# A nanobody and the helical face of a STAS domain protein

The starting design was a 121-residue nanobody (VHH) that rested its three CDR loops against a largely helical surface of its target, a STAS domain-containing protein from Betaproteobacteria. All structures described here were computed, and every outcome is a prediction drawn from them rather than a measurement.

Target sequence: MTSLPASLTLRDAQAVLESLRQSLAADGGEVWRIDASPVTQLDTSALAVLLECSRIAGAAKRKLEIVNAPARMSDLAHLYGVDALLGVEAAEFKPAANVGESKPAEIPTVPILR

Starting design: QVQLVESGGGLVQAGGSLRLSCAASGFTLSDATVWWYRQAPGKEREWVAAIIMILGMLWYADSVKGRFTISRDNAKNTVYLQMNSLKPEDTAVYYCNVKRPGPRRSLGEYWGQGTQVTVSA

Predicted starting complex, target first:
Amino acid sequence: MTSLPASLTLRDAQAVLESLRQSLAADGGEVWRIDASPVTQLDTSALAVLLECSRIAGAAKRKLEIVNAPARMSDLAHLYGVDALLGVEAAEFKPAANVGESKPAEIPTVPILR
Amino acid sequence: QVQLVESGGGLVQAGGSLRLSCAASGFTLSDATVWWYRQAPGKEREWVAAIIMILGMLWYADSVKGRFTISRDNAKNTVYLQMNSLKPEDTAVYYCNVKRPGPRRSLGEYWGQGTQVTVSA
């Protein structure tokens, strides 16, 4: 299992991604697990790194699993509607029904498939 | 009022091209993730392309990679789907879907009405 560093921001993102890419190349398992518990500093670059990891895993026919994501990381992924793209081989996004309303709810009660 | 309007669909021969537009009004797309979905008669709706605006990242389903290109024009608050090398199996109603942050950190989700694409052999 590969762990993320404490800082995953724009400054660090390219170096972190390259390290993770090398970790995947060395890992022989069918499931690639990334432990996000160490992260204390993040911005939207964290989403870009994890989304690229999902793309890399999919190209290698492997399953990406992100575990122990801090609440701020999960909230950020949800706010930008990208949580379904993490774990790309498993997720099919099921759109909410268009019931004649286009205005957003404060927190949607419809299922978000993961 | 919030609205998404798809346009650019039509009838085209196999091998041809079409460009779909998804124009948003009542909100900006700059912080959104914009998806193109399609639904053929008798089939489940499936995604084909996405653009994550805040990250500038593009995603494509395997069935359309190399043939479809998603792009944006921020000045027009519009996302495009350029469809090249069209095949009869691309025949479907194409929908624009937008996910963006709403008030009080809520997730907003919007759908267009759809535009028909028909590819003849």

Numbering is sequential along each chain, not by an antibody scheme, and residues belong to the binder unless assigned to the target. In CDR2, L55, M57 and W59 lay along the target helix spanning T44 to R55, while I52 and I54 reached target V82 and Y80. T33 of CDR1 hydrogen-bonded to the backbone of target Y80, and CDR3 gathered around target H78, L79 and G81. Each round introduced one or two mutations into the running best and was judged against it.

## The nonpolar contacts of CDR2 and CDR3

Round 1 tested L55I/Y110H. L55 had nestled against target T44, L47 and A48, and Y110 of CDR3 against target S102. The variant was predicted to bind far worse than the starting design. It could not be placed reliably on the target, so neither the altered branching at 55 nor the smaller, more polar ring at 110 could be singled out.

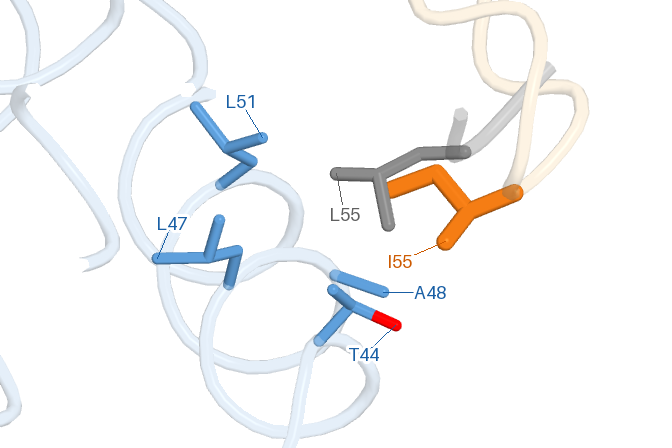
L55I beside target T44, L47, A48 and L51, with the old side chain in gray, the new one in orange and target residues in blue. Only one of the repeated predictions is pictured each time, with dashes for its possible hydrogen bonds; the text counts only contacts that most of the models share.

In round 2, P101R replaced a CDR3 proline that leaned on target L79. It underperformed in silico, and its placement was uncertain. A long, charged arginine may have been a poor substitute for a compact ring that both stiffened the loop and met a nonpolar neighbour.

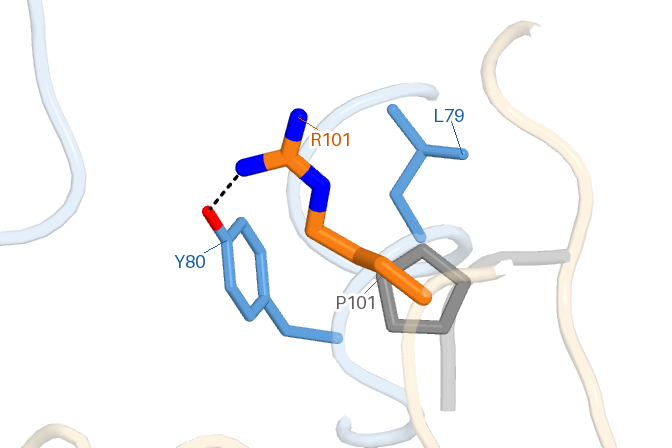
P101R with target L79 and Y80.

Round 3 applied M57I to the methionine lying across target A48 and L51. The result was a predicted loss, with no dependable binding geometry. Isoleucine is also hydrophobic, but it branches near the backbone and perhaps could not follow the helix surface as a flexible methionine can.

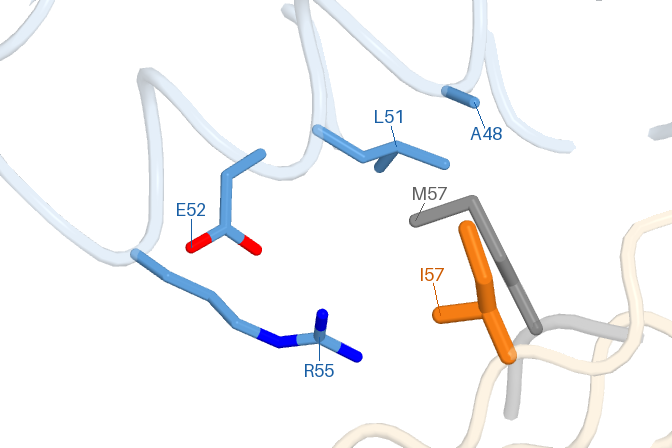
M57I with target A48, L51, E52 and R55.

Round 4 combined the same mutation with another, as M57I/E109T; E109 in CDR3 had only grazed target S102. The pair came out far behind in the prediction and yielded no trustworthy pose. Since M57I alone had cost less, E109T seemingly added to the loss in this background, for reasons the contacts did not reveal.

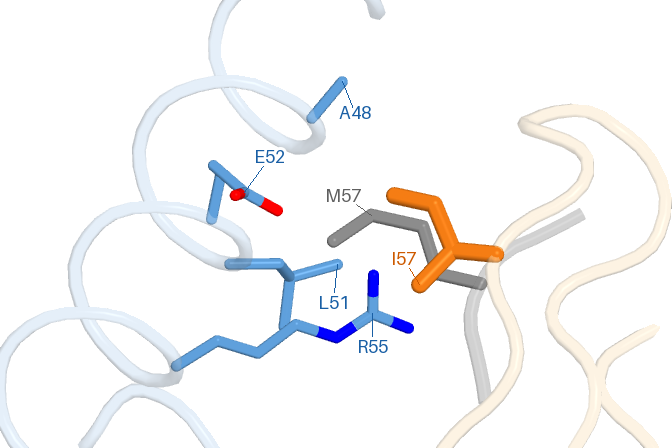
M57I in the double mutant, with target A48, L51, E52 and R55.

In round 5, I52W put a tryptophan where isoleucine had met target V82. A large predicted loss followed, leaving the starting design as the running best. No reliable complex emerged, plausibly because the bulky indole lacked room between the two proteins.

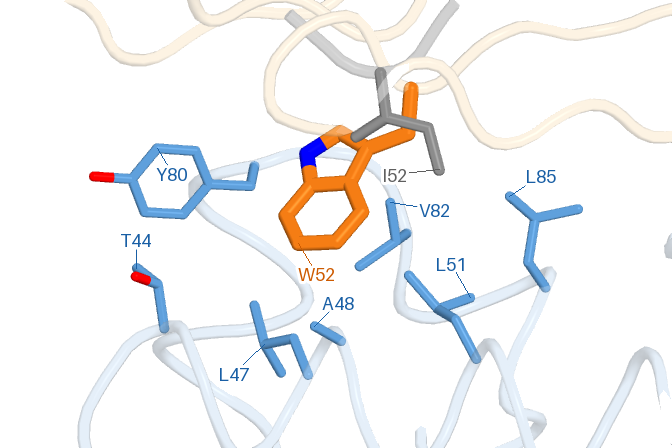
I52W among target T44, L47, A48, L51, Y80, V82 and L85.

## CDR3 near target H78 and the flanks of CDR2

Round 6 introduced L107Q, changing a CDR3 leucine that rested on target H78. The variant was predicted to bind better and became the running best. In a shifted pose, Q107 still lay against that histidine and also hydrogen-bonded to its backbone. A long side chain with a polar tip probably suited this site because it offered both kinds of contact.

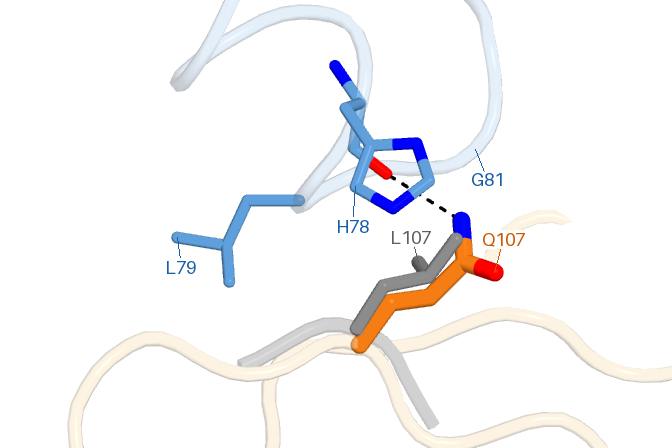
L107Q with target H78, L79 and G81, the old binder superimposed on the new pose.

Next door, G108 had no consistent contact with the target, and round 7 tested G108L. It came out ahead in the prediction and was carried forward. The pose moved, but L108 found no stable partner either, so the contacts did not explain the gain. Replacing a flexible glycine may have restrained the loop.

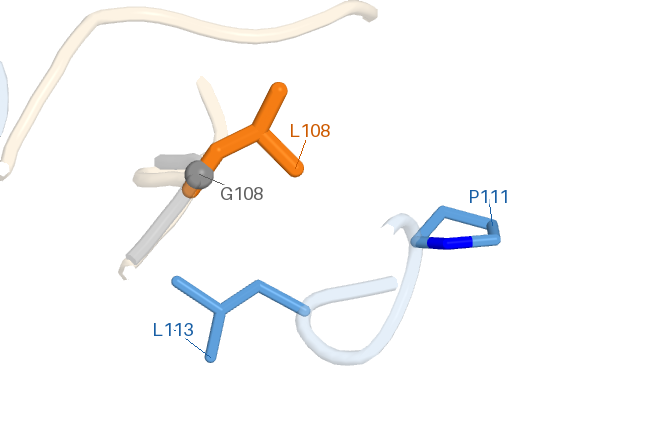
G108L with target P111 and L113, the old binder overlaid on the new pose.

Round 8 made L58Q in CDR2, where the backbone of L58 hydrogen-bonded to target R55. Predicted binding was essentially unchanged, and leucine stayed. The bond survived a shift in pose, as might be expected of an interaction made by the main chain.

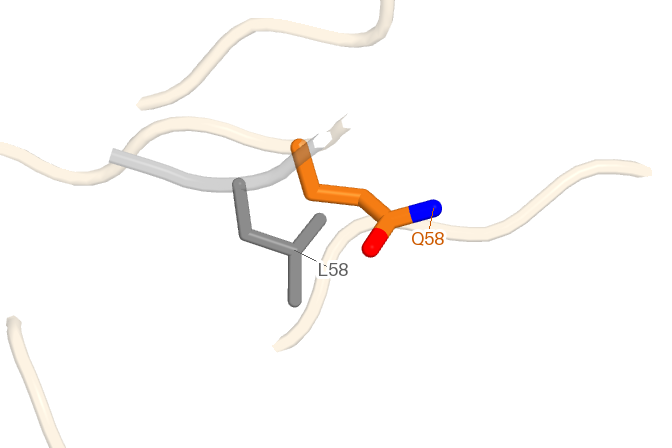
L58Q, with no target residue near enough to draw.

Round 9 tested I54A/E109S. By then I54 touched target T44 as well as Y80, whereas E109 had no lasting contact. The pair underperformed in silico and was dropped. The binder repositioned, with A54 keeping target Y80 but losing T44, and S109 remaining unengaged. Reduced nonpolar contact at 54 was a plausible cause, although neither mutation was tested alone.

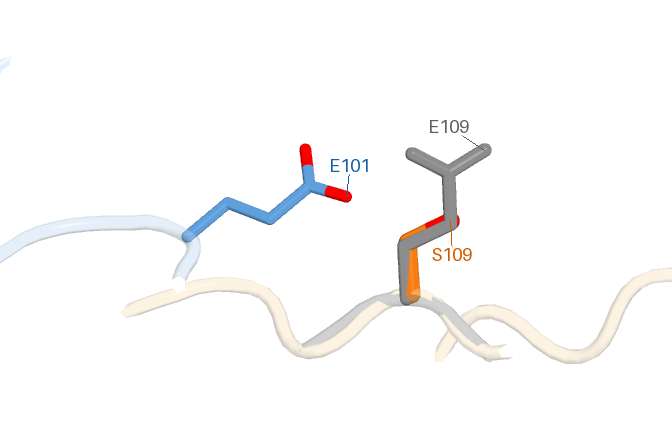
E109S with target E101, the old binder superimposed on the new pose.

In round 10, Q107R replaced the glutamine that touched target H78 and bonded to its backbone. The prediction came out about level, so glutamine was retained. In an altered pose, arginine preserved those interactions and added another hydrogen bond to target H78, contact with target L79 and a salt bridge to target D83. The cost of desolvating and ordering arginine may have offset these additions.

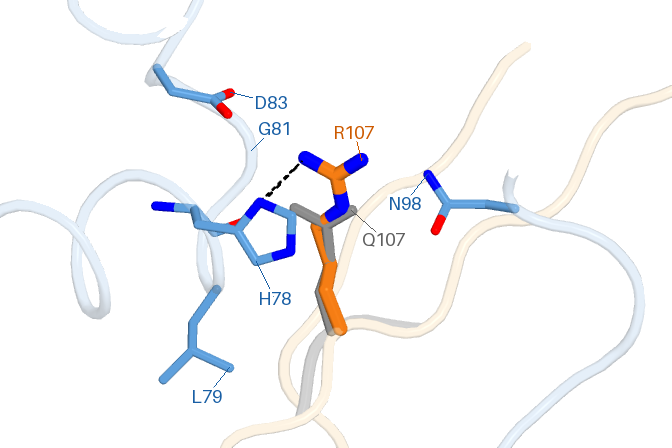
Q107R with target H78, L79, G81, D83 and N98, the old binder overlaid on the new pose.

## The target's T44–R55 helix and the middle of CDR3

Round 11 introduced W59F/S106I. W59 had covered target L51, S54, R55 and L85, while S106 merely brushed target L79. The variant outperformed the running best in silico, and both mutations were kept. As the pose adjusted, F59 held the same partners except target S54, I106 remained marginal, and M57 gained contact with target E52 and R55. The smaller ring may have let CDR2 settle along the helix, but the credit could not be assigned to either mutation.

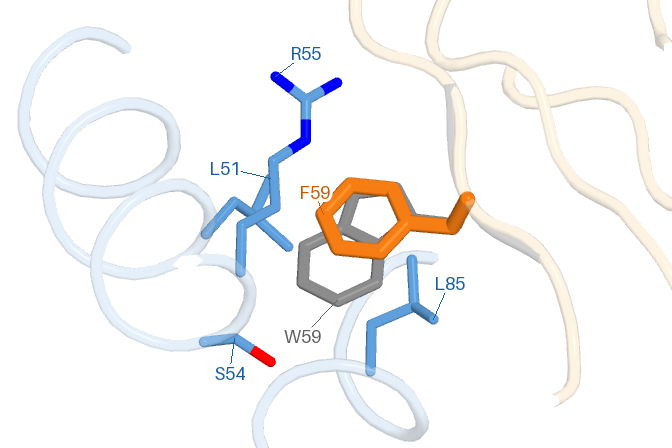
W59F with target L51, S54, R55 and L85, the old binder superimposed on the new pose.

In round 12, P103M changed a CDR3 proline with no regular target partner. It made no appreciable difference to predicted binding and was not adopted. Despite a change in pose, methionine was equally unengaged, suggesting that this position lay outside the interface.

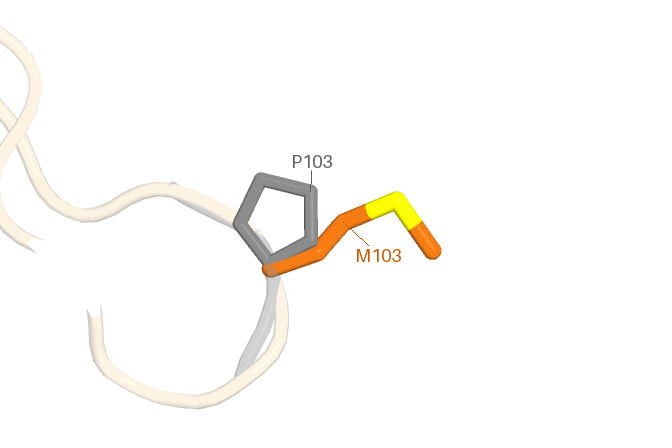
P103M, with the old binder overlaid on the new pose and no target residue near enough to draw.

Round 13 applied L55Q to the leucine that now sat on target L47 and A48. The predicted loss was large. In the displaced complex, Q55 touched only target A48, M57 lost its own contact with that alanine, and the backbone bond from L58 to target R55 disappeared. A polar amide on this nonpolar patch appeared to unsettle the adjoining stretch of CDR2.

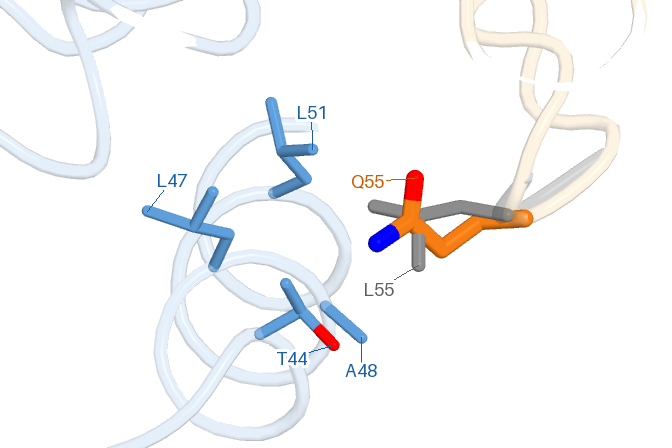
L55Q with target T44, L47, A48 and L51, the old binder superimposed on the new pose.

Round 14 tested L58P/R105G. L58 supplied the backbone bond to target R55; R105, originally salt-bridged to target D75, by now only skimmed target L79. The variant was predicted to bind far worse. The pose changed and P58 made no sustained contact, while L55 lost target L47 and M57 lost target A48. G105 still skimmed target L79. Proline lacks an amide hydrogen and restricts the backbone, which made it the likelier cause, though it was not isolated.

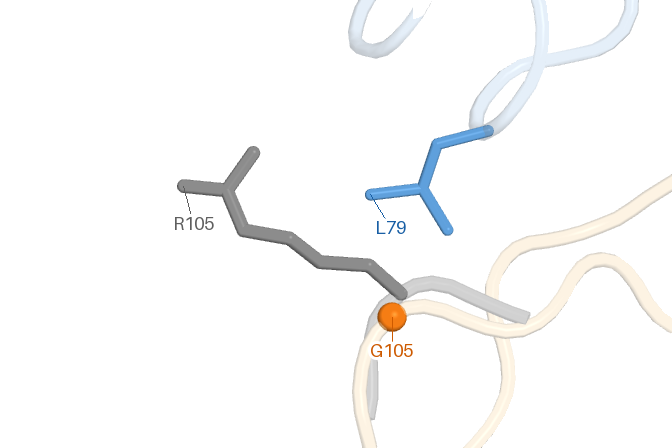
R105G with target L79, the old binder overlaid on the new pose.

In round 15, R105D reversed the charge of that same arginine at the fringe of target L79. The variant roughly matched the running best in silico and did not replace it. D105 made fuller contact with target L79 in a shifted pose. A positive charge here thus seemed dispensable, strengthening the suspicion of proline in the previous round.

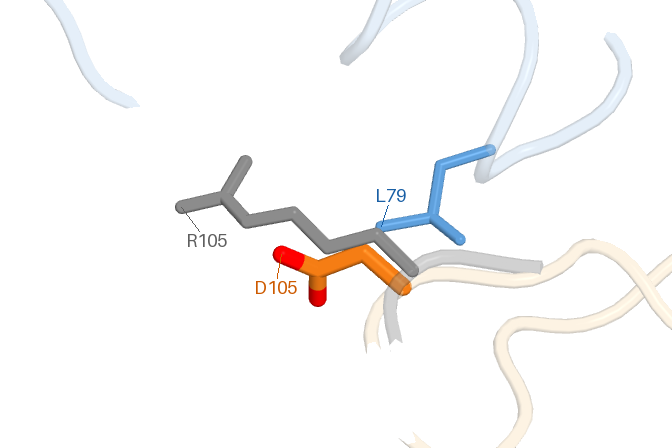
R105D with target L79, the old binder superimposed on the new pose.

Round 16 tested L55Y, placing an aromatic ring where leucine met target L47 and A48. It came out behind in the prediction, and leucine remained. Y55 hydrogen-bonded to the backbone of target T44 and lay against target A48 and L51. However, the binder moved, separating I54 from target T44 and M57 from target A48, and breaking the bond between L58 and target R55. The ring probably preserved more nonpolar contact than glutamine had, while being too large to leave its neighbours in place.

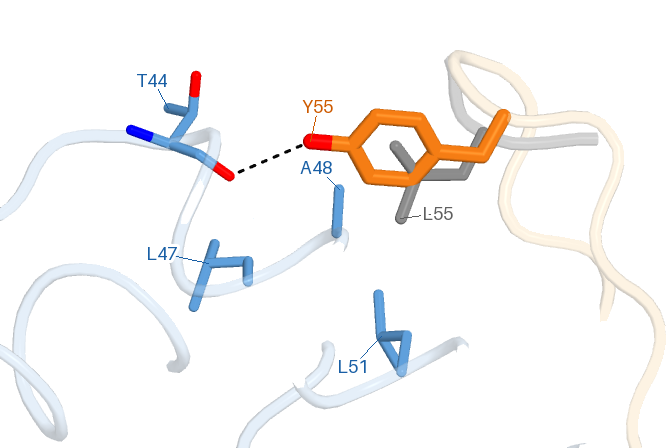
L55Y with target T44, L47, A48 and L51, the old binder overlaid on the new pose.

## The rim of the interface

In round 17, I106V shortened a side chain in glancing contact with target L79. There was neither a clear predicted gain nor a loss, and isoleucine was kept. Valine touched that leucine just as lightly, and a shift in pose brought binder W111 against target P108. The missing methyl group apparently mattered little.

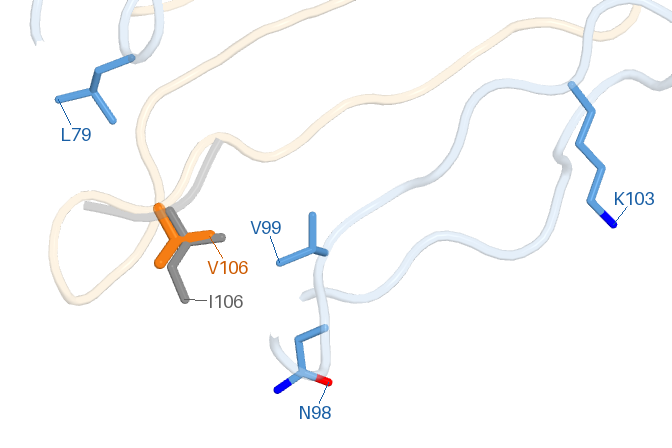
I106V with target L79, N98, V99 and K103.

Round 18 introduced G56E at a CDR2 glycine without a persistent target contact. Predicted binding held about steady, and the running best stood. The pose changed, but glutamate also stayed clear of the target, presumably leaving its charge in solvent.

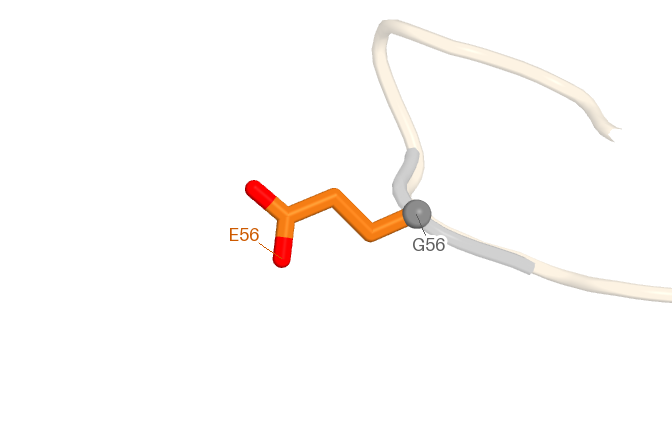
G56E, with the old binder superimposed on the new pose and no target residue near enough to draw.

In round 19, L108I altered the branching of a leucine that had no settled partner. The two designs were predicted to bind about equally, so leucine was retained. I108 reached target L113 in a shifted pose. The tie was consistent with either side chain restraining the loop more than glycine had.

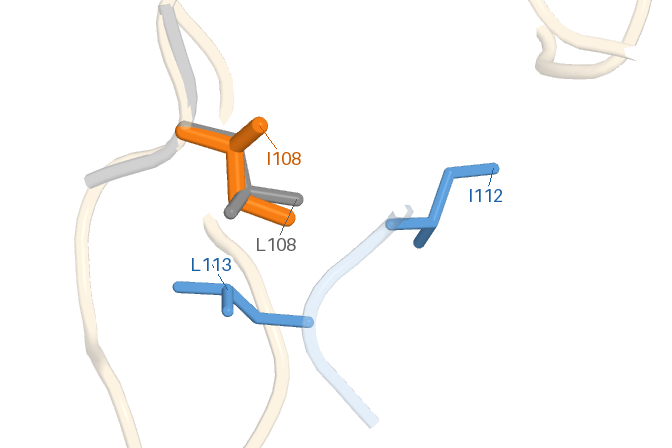
L108I with target I112 and L113, the old binder overlaid on the new pose.

## The interface as a whole

The best design overall was the one from round 11, carrying W59F/S106I/L107Q/G108L. It was predicted to bind far better than the starting design, and its interface was modelled with confidence.

Final design: QVQLVESGGGLVQAGGSLRLSCAASGFTLSDATVWWYRQAPGKEREWVAAIIMILGMLFYADSVKGRFTISRDNAKNTVYLQMNSLKPEDTAVYYCNVKRPGPRRIQLEYWGQGTQVTVSA

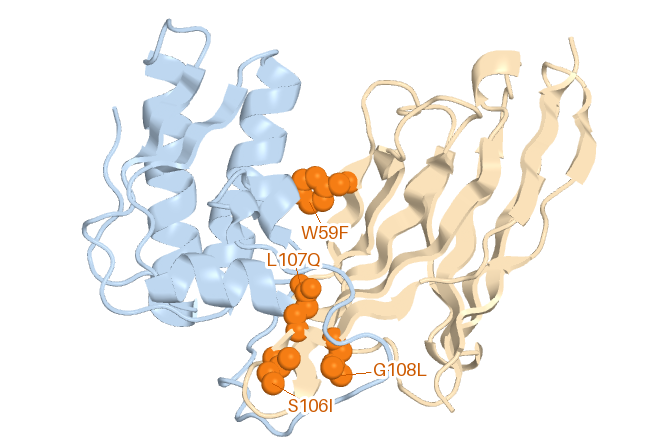
The whole final complex, with the target in pale blue, the binder in pale orange and side chains that differ from the start as orange spheres.

The predictions favored a binder that covered the target's nonpolar helical surface with well-fitted hydrophobic side chains. CDR2 carried much of this: I52 on target L51 and V82, I54 on target T44 and Y80, L55 on target L47 and A48, and a flexible M57 along target A48, L51, E52 and R55. Phenylalanine sufficed at 59, joining W35 and framework W47 around target L85, while K99 met target G81 and a compact P101 covered target L79 and Y80.

Around this core, the models favored hydrogen bonds involving the main chain: from T33, W35 and Q107 to the backbone of target Y80, G81 and H78, respectively, and from the backbone of L58 to target R55. Position 107 did best with a long polar side chain, either glutamine or arginine, and 108 with leucine or isoleucine in place of glycine. The single mutations tried at 56, 103, 105 and 106 made little difference.

The predictions argued against great bulk at 52, a polar or aromatic residue at 55, branching near the backbone at 57 and arginine at 101. Less certainly, because the evidence came from paired mutations, they also discouraged alanine at 54, proline at 58 and threonine at 109. Additional contacts did not ensure a predicted gain, and designs in which CDR2 lost its backbone bond to the target helix consistently fell behind.